Q: What is the target, and where does the binder sit on it?

A: The target is CheA signal transduction histidine kinase, possibly just one domain of it. The site is a mostly helical surface that mixes hydrophobic and acidic side chains. Everything said here about structures and binding comes from computed predictions, not measurements.

Q: Here is the target sequence: MANESLSSCALQDFLVDAQVLLTQAEECLQHLELIDNDPDACHCLNDTLATLVTRAHNLGLLEVASYSRQLQHLLETAHNPSRLPGSALPALEECLTLLAWQLELVDPHTGRLSLDTDEQVLLLDNLAAALNTTSGCTSCHSSMTPCEHPPHNTREATGQQTTGN

And here is the starting design, a 79-residue minibinder: PSPEVVREAIAILLEAFKELRRLQRRVEATGSSEEKRRLRKEFQTLFLAVRDGILARFGITFYEFGQINRRAYDIADNQ

Predicted structure:
């Protein structure tokens, strides 16, 4: 799907917008370094990455979108609403630094990266390890995924209000 | 922004691109993943310092900076 002329204008606008999005992500990261696991900052960071994923995917920047999606997924599955381990923040910063690098060096005509994508894998693995070591130490804790399925069958026994009226 | 702000910001960026491009070439030349990460961090640190200086000096928005940065990149590529 070659959208050469539209893709070029839209790609340039995205690259400008991406600078704003990366600034927002770094601000969220700095906030997390100051305030222990602020849920608003975690949500902001995730929303920012989700926006990057959607925008990059829609423009055919599949490598950027895939990297950003993997990063978003690690953060979304690894942290509770109020907890992102402080030891993971340097690994996250490295991932965001690589993303900024990619966006500065993406080919504005094709949307392709000429960089070694093995570095993406390495940094994502480093982040995953940092998240598992401190917040998701599941092998040590046998942690339960949140199974907050309240049994909804109790309301079928609520015919008691029929007597009132 | 005014044409004069744009021209001045581009000049600052082109000067910074000399070192940024040197860092980029070093990343491409090294075989060490650890050294690549360190050099990319230096690149980002320099870029953000330049960006923040331009934002503060000229009072432009992040969007305006992004557009100026893209123009400076195009100019540097055509040298």
């Amino acid at each position: 799907m070659a959208n050469e002329s539209l893709s070029s204008c839209a790609l340039q606008d995205f690259l400008v917008d991406a600078q704003v999005l990366l600034t927002q992500a770094e601000e969220c990261l700095q906030h997390l370094e100051l305030i222990d696991n602020d849920p608003d900052a975690c949500h902001c960071l995730n929303d920012t990455l989700a926006t990057l994923v959607t925008r990059a995917h829609n423009l055919g920047l599949l490598e950027v979108a895939s990297y950003s999606r993997q990063l978003q997924h690690l953060l979304e599955t690894a942290h509770n609403p109020s907890r992102l381990p402080g030891s993971a923040l340097p690994a996250l910063e490295e991932c965001l630094t690589l993303l900024a690098w990619q966006l500065e060096l993406v080919d504005p005509h094709t949307g392709r990266l000429s960089l070694d994508t093995d570095e993406q894998v390495l940094l994502l693995d480093n982040l995953a390890a940092a998240l598992n070591t401190t917040s998701g130490c599941t092998s040590c804790h046998s942690s339960m995924t949140p199974c907050e399925h309240p049994p909804h069958n109790t309301r079928e026994a609520t015919g008691q209000q029929t007597t009132g009226n | 922004p005014s044409p004069e702000v744009v021209r001045e910001a581009i000049a600052i960026l082109l000067e910074a691109f000399k070192e940024l491009r040197r860092l980029q070439r070093r990343v491409e030349a090294t075989g060490s993943s650890e050294e690549k990460r360190r050099l990319r961090k230096e690149f980002q640190t320099l870029f953000l310092a330049v960006r923040d200086g331009i934002l503060a000096r000229f009072g432009i928005t992040f969007y305006e900076f992004g557009q100026i940065n893209r123009r400076a990149y195009d100019i540097a590529d055509n040298q």

Call the best design so far the parent, with each step made from it. Binder F43, in helix 2, rests against target W101. Would F43->M be a gain or a loss for binding to the target?

A: A large predicted loss. The binder no longer has a reliable placement, which suggests that this parent depends on the ring against W101.

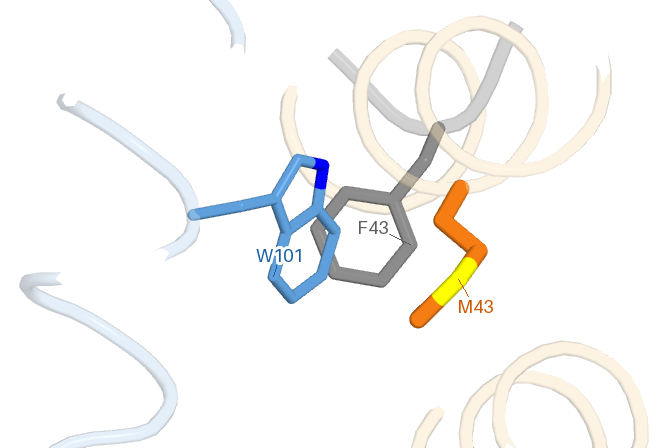
F43->M beside target W101, with the old side chain gray, the new one orange and the target's residues blue. Dashes in these pictures mark polar contacts in a single prediction; some don't hold up in repeat predictions, and the text doesn't count them.

Q: Binder F47, in helix 2, lies against target Q19 and E104. Is F47->R likely to strengthen binding?

A: Yes, the predicted gain is large, and this becomes the parent. R47 still touches target E104 and forms a salt bridge with target E26, which binder L48 and R51 now reach too. Pairing with that acid plausibly outweighs the lost hydrogen bonds from binder Q44 to target T97 and binder N69 to target E104.

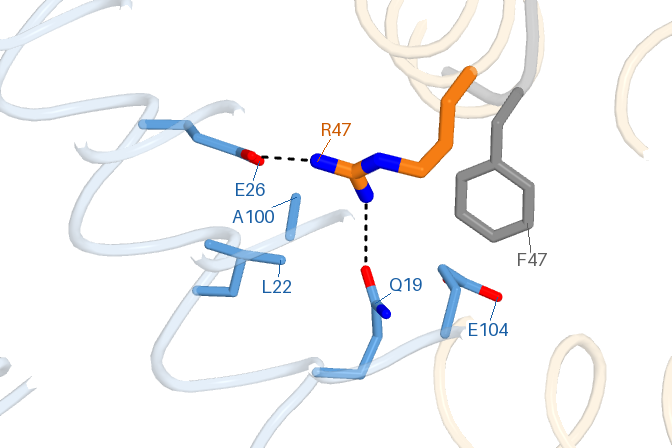
F47->R among target Q19, E26 and E104.

Q: Binder V27, in helix 1, touches target W101. Would V27->S tighten or loosen the grip on the target?

A: Loosen it greatly, by prediction, leaving no dependable bound arrangement. A small polar serine is probably poor cover for the tryptophan ring.

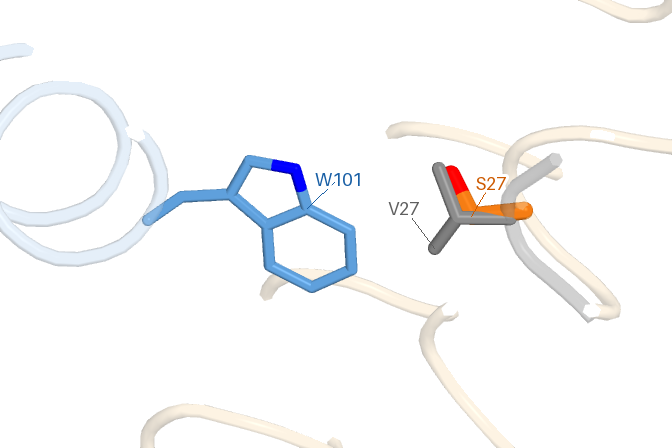
V27->S next to target W101.

Q: Binder Y63, in helix 3, covers target V16 and V20. Is binding enhanced by the Y63->K variant?

A: No, predicted binding is much diminished. K63 keeps target V16 and pairs with target D17 but leaves V20, and binder R47 loses its bridge to target E26. The new charge pair seems a poor trade for a ring over both valines.

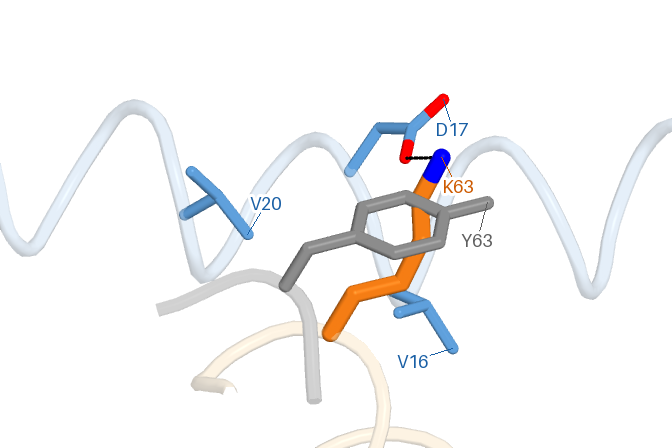
Y63->K with target V16, D17 and V20.

Q: Binder R51, in helix 2, touches and hydrogen-bonds to target T23 and bridges to target E26. How would you characterise the impact of R51->P on the bound state?

A: The modelled bound state is strongly destabilised, with no trustworthy placement. Proline cannot supply those polar contacts and may also distort the helix.

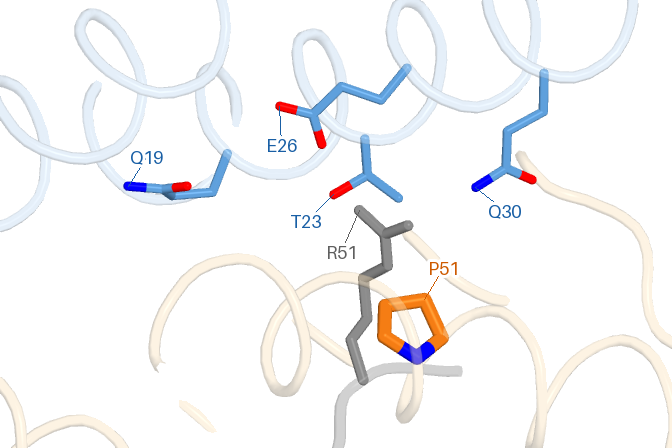
R51->P near target T23 and E26.

Q: Consider S33->M in helix 2, where the binder's serine hydrogen-bonds to target E119. Does it raise, lower, or preserve binding?

A: It lowers predicted binding. M33 lies against target D118, E119 and L122, but a greasy side chain beside two acids probably does not repay the lost hydrogen bond.

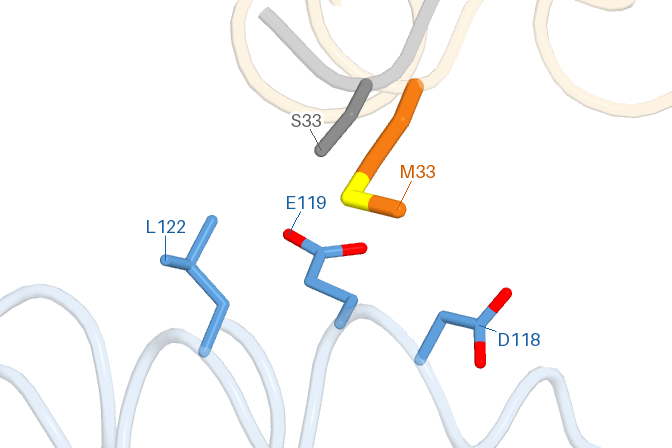
S33->M beside target D118, E119 and L122.

Q: Binder R40, in helix 2, lies along target L98 and W101 and bridges to target E119. Binder F65, in helix 3, touches target Q19. Would R40->T + F65->W be a gain or a loss?

A: A large computed loss, without a reliable docking. Threonine may be too short or tryptophan too bulky, but this step cannot separate the two.

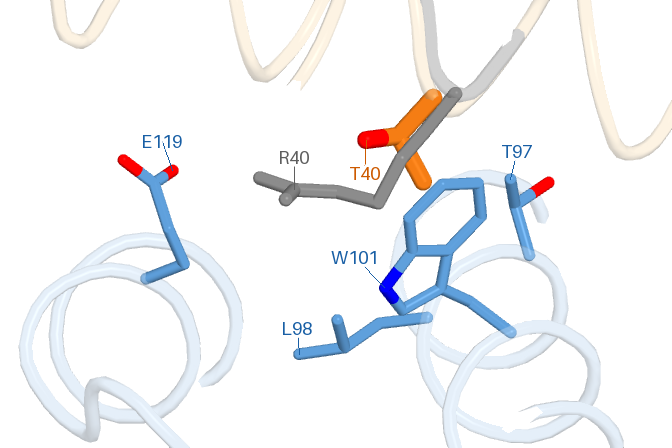
R40->T laid onto the parent's pose, with target L98, W101 and E119.

Q: Binder R37, in helix 2, pairs with target E94 and touches target E119, L122 and L123. Is R37->N likely to strengthen binding?

A: No, it is expected to weaken it greatly. N37 merely touches E94, and binder R47 switches its salt bridge from target E26 to E104. Asparagine apparently lacks the charge and reach needed here.

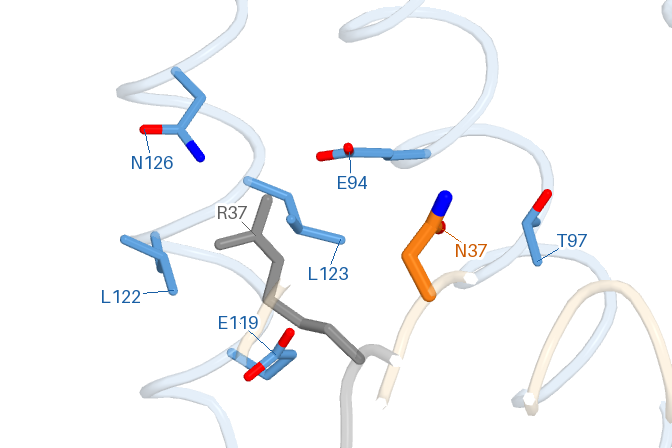
R37->N among target E94, E119, L122 and L123.

Q: Binder G66, in helix 3, only grazes target V16 and Q19. Would G66->V tighten or loosen the grip?

A: Loosen it sharply in the prediction, which finds no convincing complex. A branched side chain may not fit where the helices approach each other.

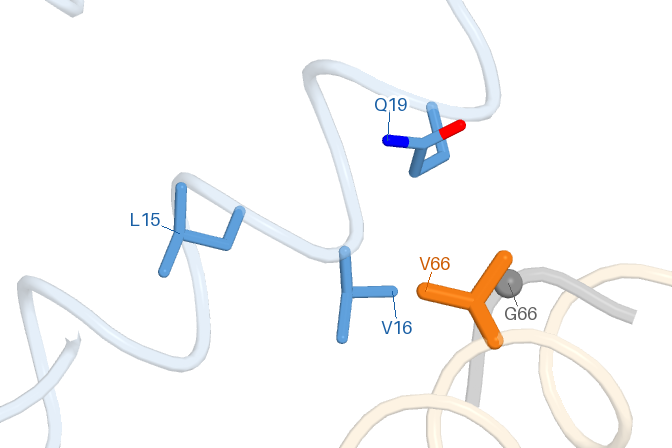
G66->V facing target L15, V16 and Q19.

Q: In this parent, binder F43 contacts target W101 and E104. Is binding enhanced by the F43->Y variant?

A: No, computed binding is greatly diminished. Y43 keeps both contacts, but binder Q44, R47 and L48 lose their links to target E26. Accommodating the hydroxyl may disturb these neighbours, though the ring's own contacts do not explain the drop.

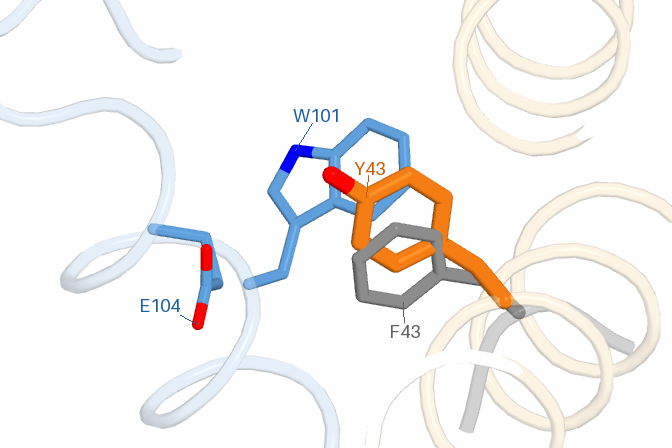
F43->Y against target W101 and E104.

Q: Binder L23, in helix 1, brushes target W101. Binder Q44, in helix 2, hydrogen-bonds to target E26 and touches target T97. What is the impact of L23->G + Q44->R on the bound state?

A: It is predicted to be heavily destabilised. G23 still skims W101, while R44 pairs with E26 and touches target A100. The binder shifts, and its R47 trades target E26 for E104. The arginines may compete, or glycine may weaken helix 1; neither mutation is isolated.

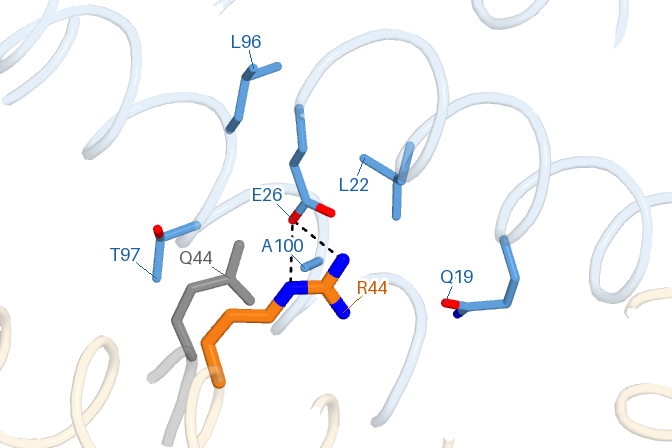
Q44->R with target E26, T97 and A100.

Q: Consider R51->M, replacing the binder arginine that holds target T23 and E26. Does it raise, lower, or preserve binding?

A: It lowers modelled binding by a wide margin. M51 touches target T23 and Q24, without the hydrogen bond or salt bridge. Since methionine suits helices, this result and the proline one together point to a need for arginine's polar tip.

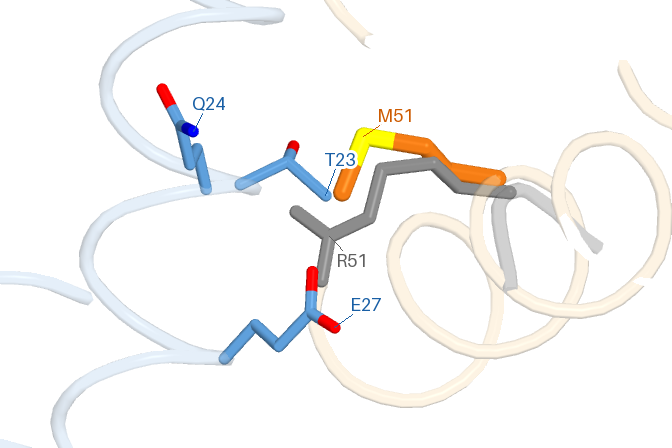
R51->M with the parent laid onto the new pose, near target T23, Q24 and E27.

Q: Binder R47 pairs with target E26 and touches target E104. Binder R70, in helix 3, hydrogen-bonds to target Q12 and lies on target L15 and V16. Would R47->Y + R70->M be a gain or a loss?

A: A large predicted loss, with the binder's position left uncertain. Removing two positive charges facing an acidic target may be responsible, but the cost cannot be assigned to either mutation.

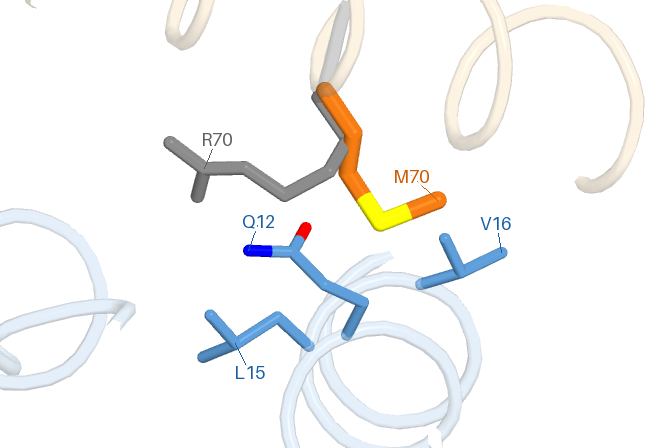
R70->M laid onto the parent's pose, with target Q12, L15 and V16.

Q: Binder R37 and R40 bridge to target E94 and E119, respectively. Is R37->L + R40->W likely to strengthen binding?

A: No, predicted binding is far weaker, and no credible arrangement emerges. Hydrophobic side chains cannot replace those salt bridges, a plausible cause, although each mutation's share is unknown.

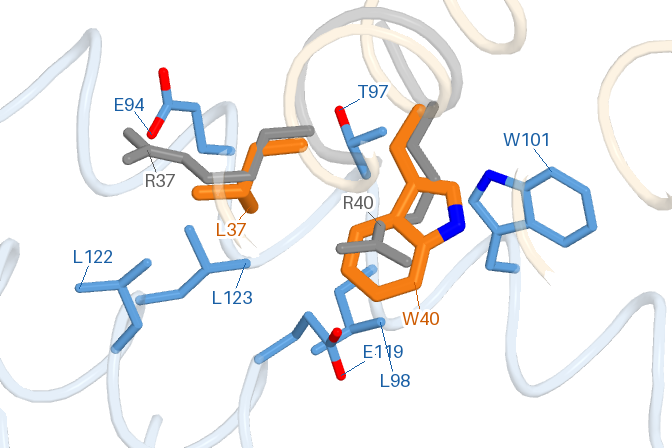
R37->L + R40->W among target E94, L98, W101, E119 and L123.

Q: Binder Q44 contacts target E26 and T97, and binder Y63 covers target V16 and V20. Would Q44->S + Y63->Q tighten or loosen the grip?

A: Loosen it a great deal, as modelled, with no settled placement. Serine has less reach and glutamine offers less hydrophobic cover, so either or both could matter.

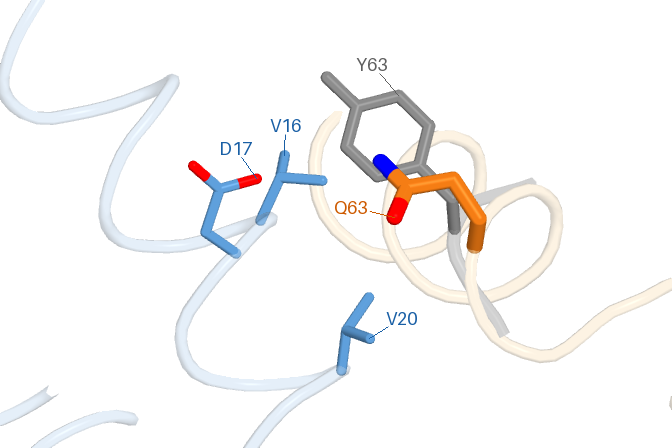
Y63->Q beside target V16, D17 and V20.

Q: Binder R40 spans target L98, W101 and E119. Is binding enhanced by R40->M alone?

A: No, it is severely diminished in the prediction. M40 keeps L98 and W101 but loses E119, and binder R47 and R51 lose their bridges to target E26. Hydrophobic contact without the charge seems insufficient here.

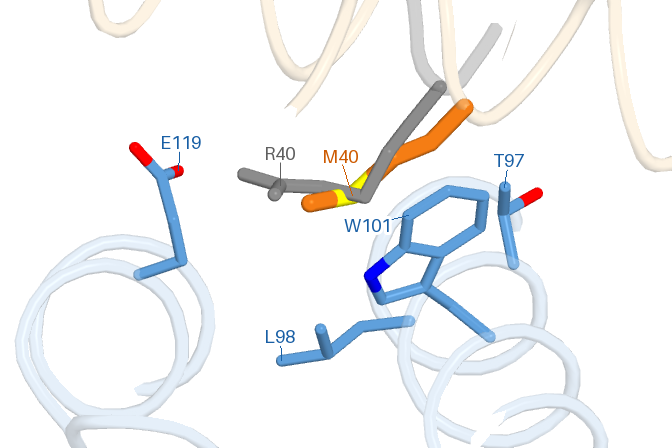
R40->M with target L98, W101 and E119.

Q: Binder F43 touches target W101 and E104, while binder F62, in helix 3, lies on target T23, Q24 and E27. How would you characterise the impact of F43->M + F62->V on the bound state?

A: The predicted bound state is stabilised, and this becomes the parent. M43 keeps W101, and V62 sits against target Q19, V20 and T23. Binder L20 and R47 now meet W101 as binder Q24 and V27 leave it, and binder K36 pairs with target D116. The smaller valine may let the helices settle in a way that suits methionine.

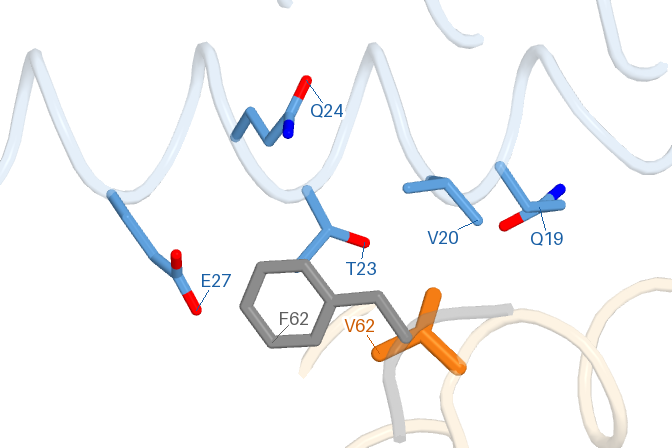
F62->V among target Q19, V20, T23, Q24 and E27.

Q: Consider R47->F, where the binder's arginine now bridges to target E26 and touches target W101 and E104. Does it raise, lower, or preserve binding?

A: It raises predicted binding, and the mutation is kept. F47 lies against target Q19, W101 and E104. Binder Q44 loses its hydrogen bond to target E26, but binder R51 still pairs with that acid. With binder M43 and V62 present, a ring may fit this space better, so the preference at position 47 appears to depend on its neighbours.

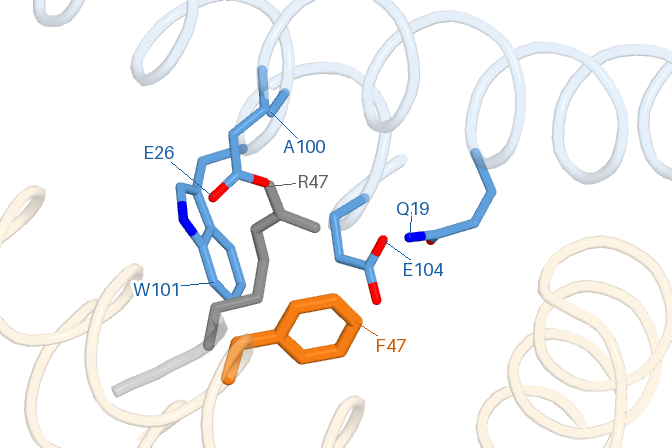
R47->F with target Q19, E26, W101 and E104.

Q: Which design ranks best overall?

A: The one carrying that mutation: PSPEVVREAIAILLEAFKELRRLQRRVEATGSSEEKRRLRKEMQTLFLAVRDGILARFGITVYEFGQINRRAYDIADNQ

Its predicted binding is far better than the start's, and its interface is modelled with confidence. With position 47 back to phenylalanine, it differs from the start only by F43->M + F62->V. Since F43->M alone fares badly, V62 makes the difference when M43 is present. Whether V62 helps without M43 is untested.

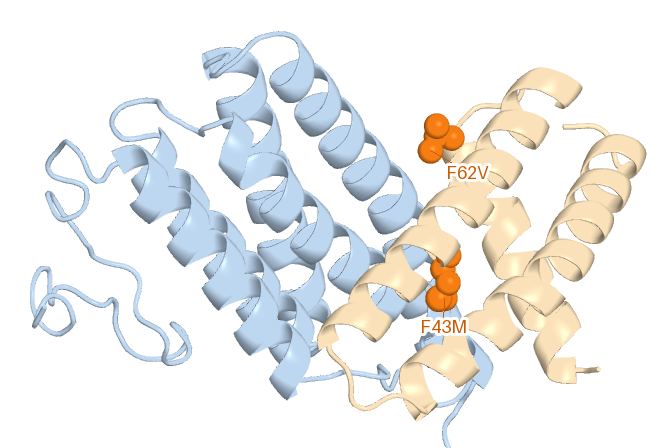
The whole final complex, with the target pale blue, the binder pale orange and the side chains that differ from the start as orange spheres.

Q: What does this target want from a binder?

A: The predictions favor a hydrophobic centre flanked by positive charges. In the best design, binder L20, M43 and F47 surround target W101, while a compact V62 and an aromatic Y63 cover the target helix from V16 to T23. Binder arginines 37, 40 and 51 reach target E94, E119 and E26, respectively, and neutral replacements are costly at each. Binder K36 and K41 add salt bridges, and binder N69 and Y73 hydrogen-bond to target E104, though no step tests these.

The predictions also favor keeping glycine at binder position 66, serine at 33 and valine at 27. They argue against tyrosine at 43, lysine at 63 and proline at 51. Positions 43, 47 and 62 are best chosen together: arginine is preferred at 47 alongside F43 and F62, and phenylalanine alongside M43 and V62.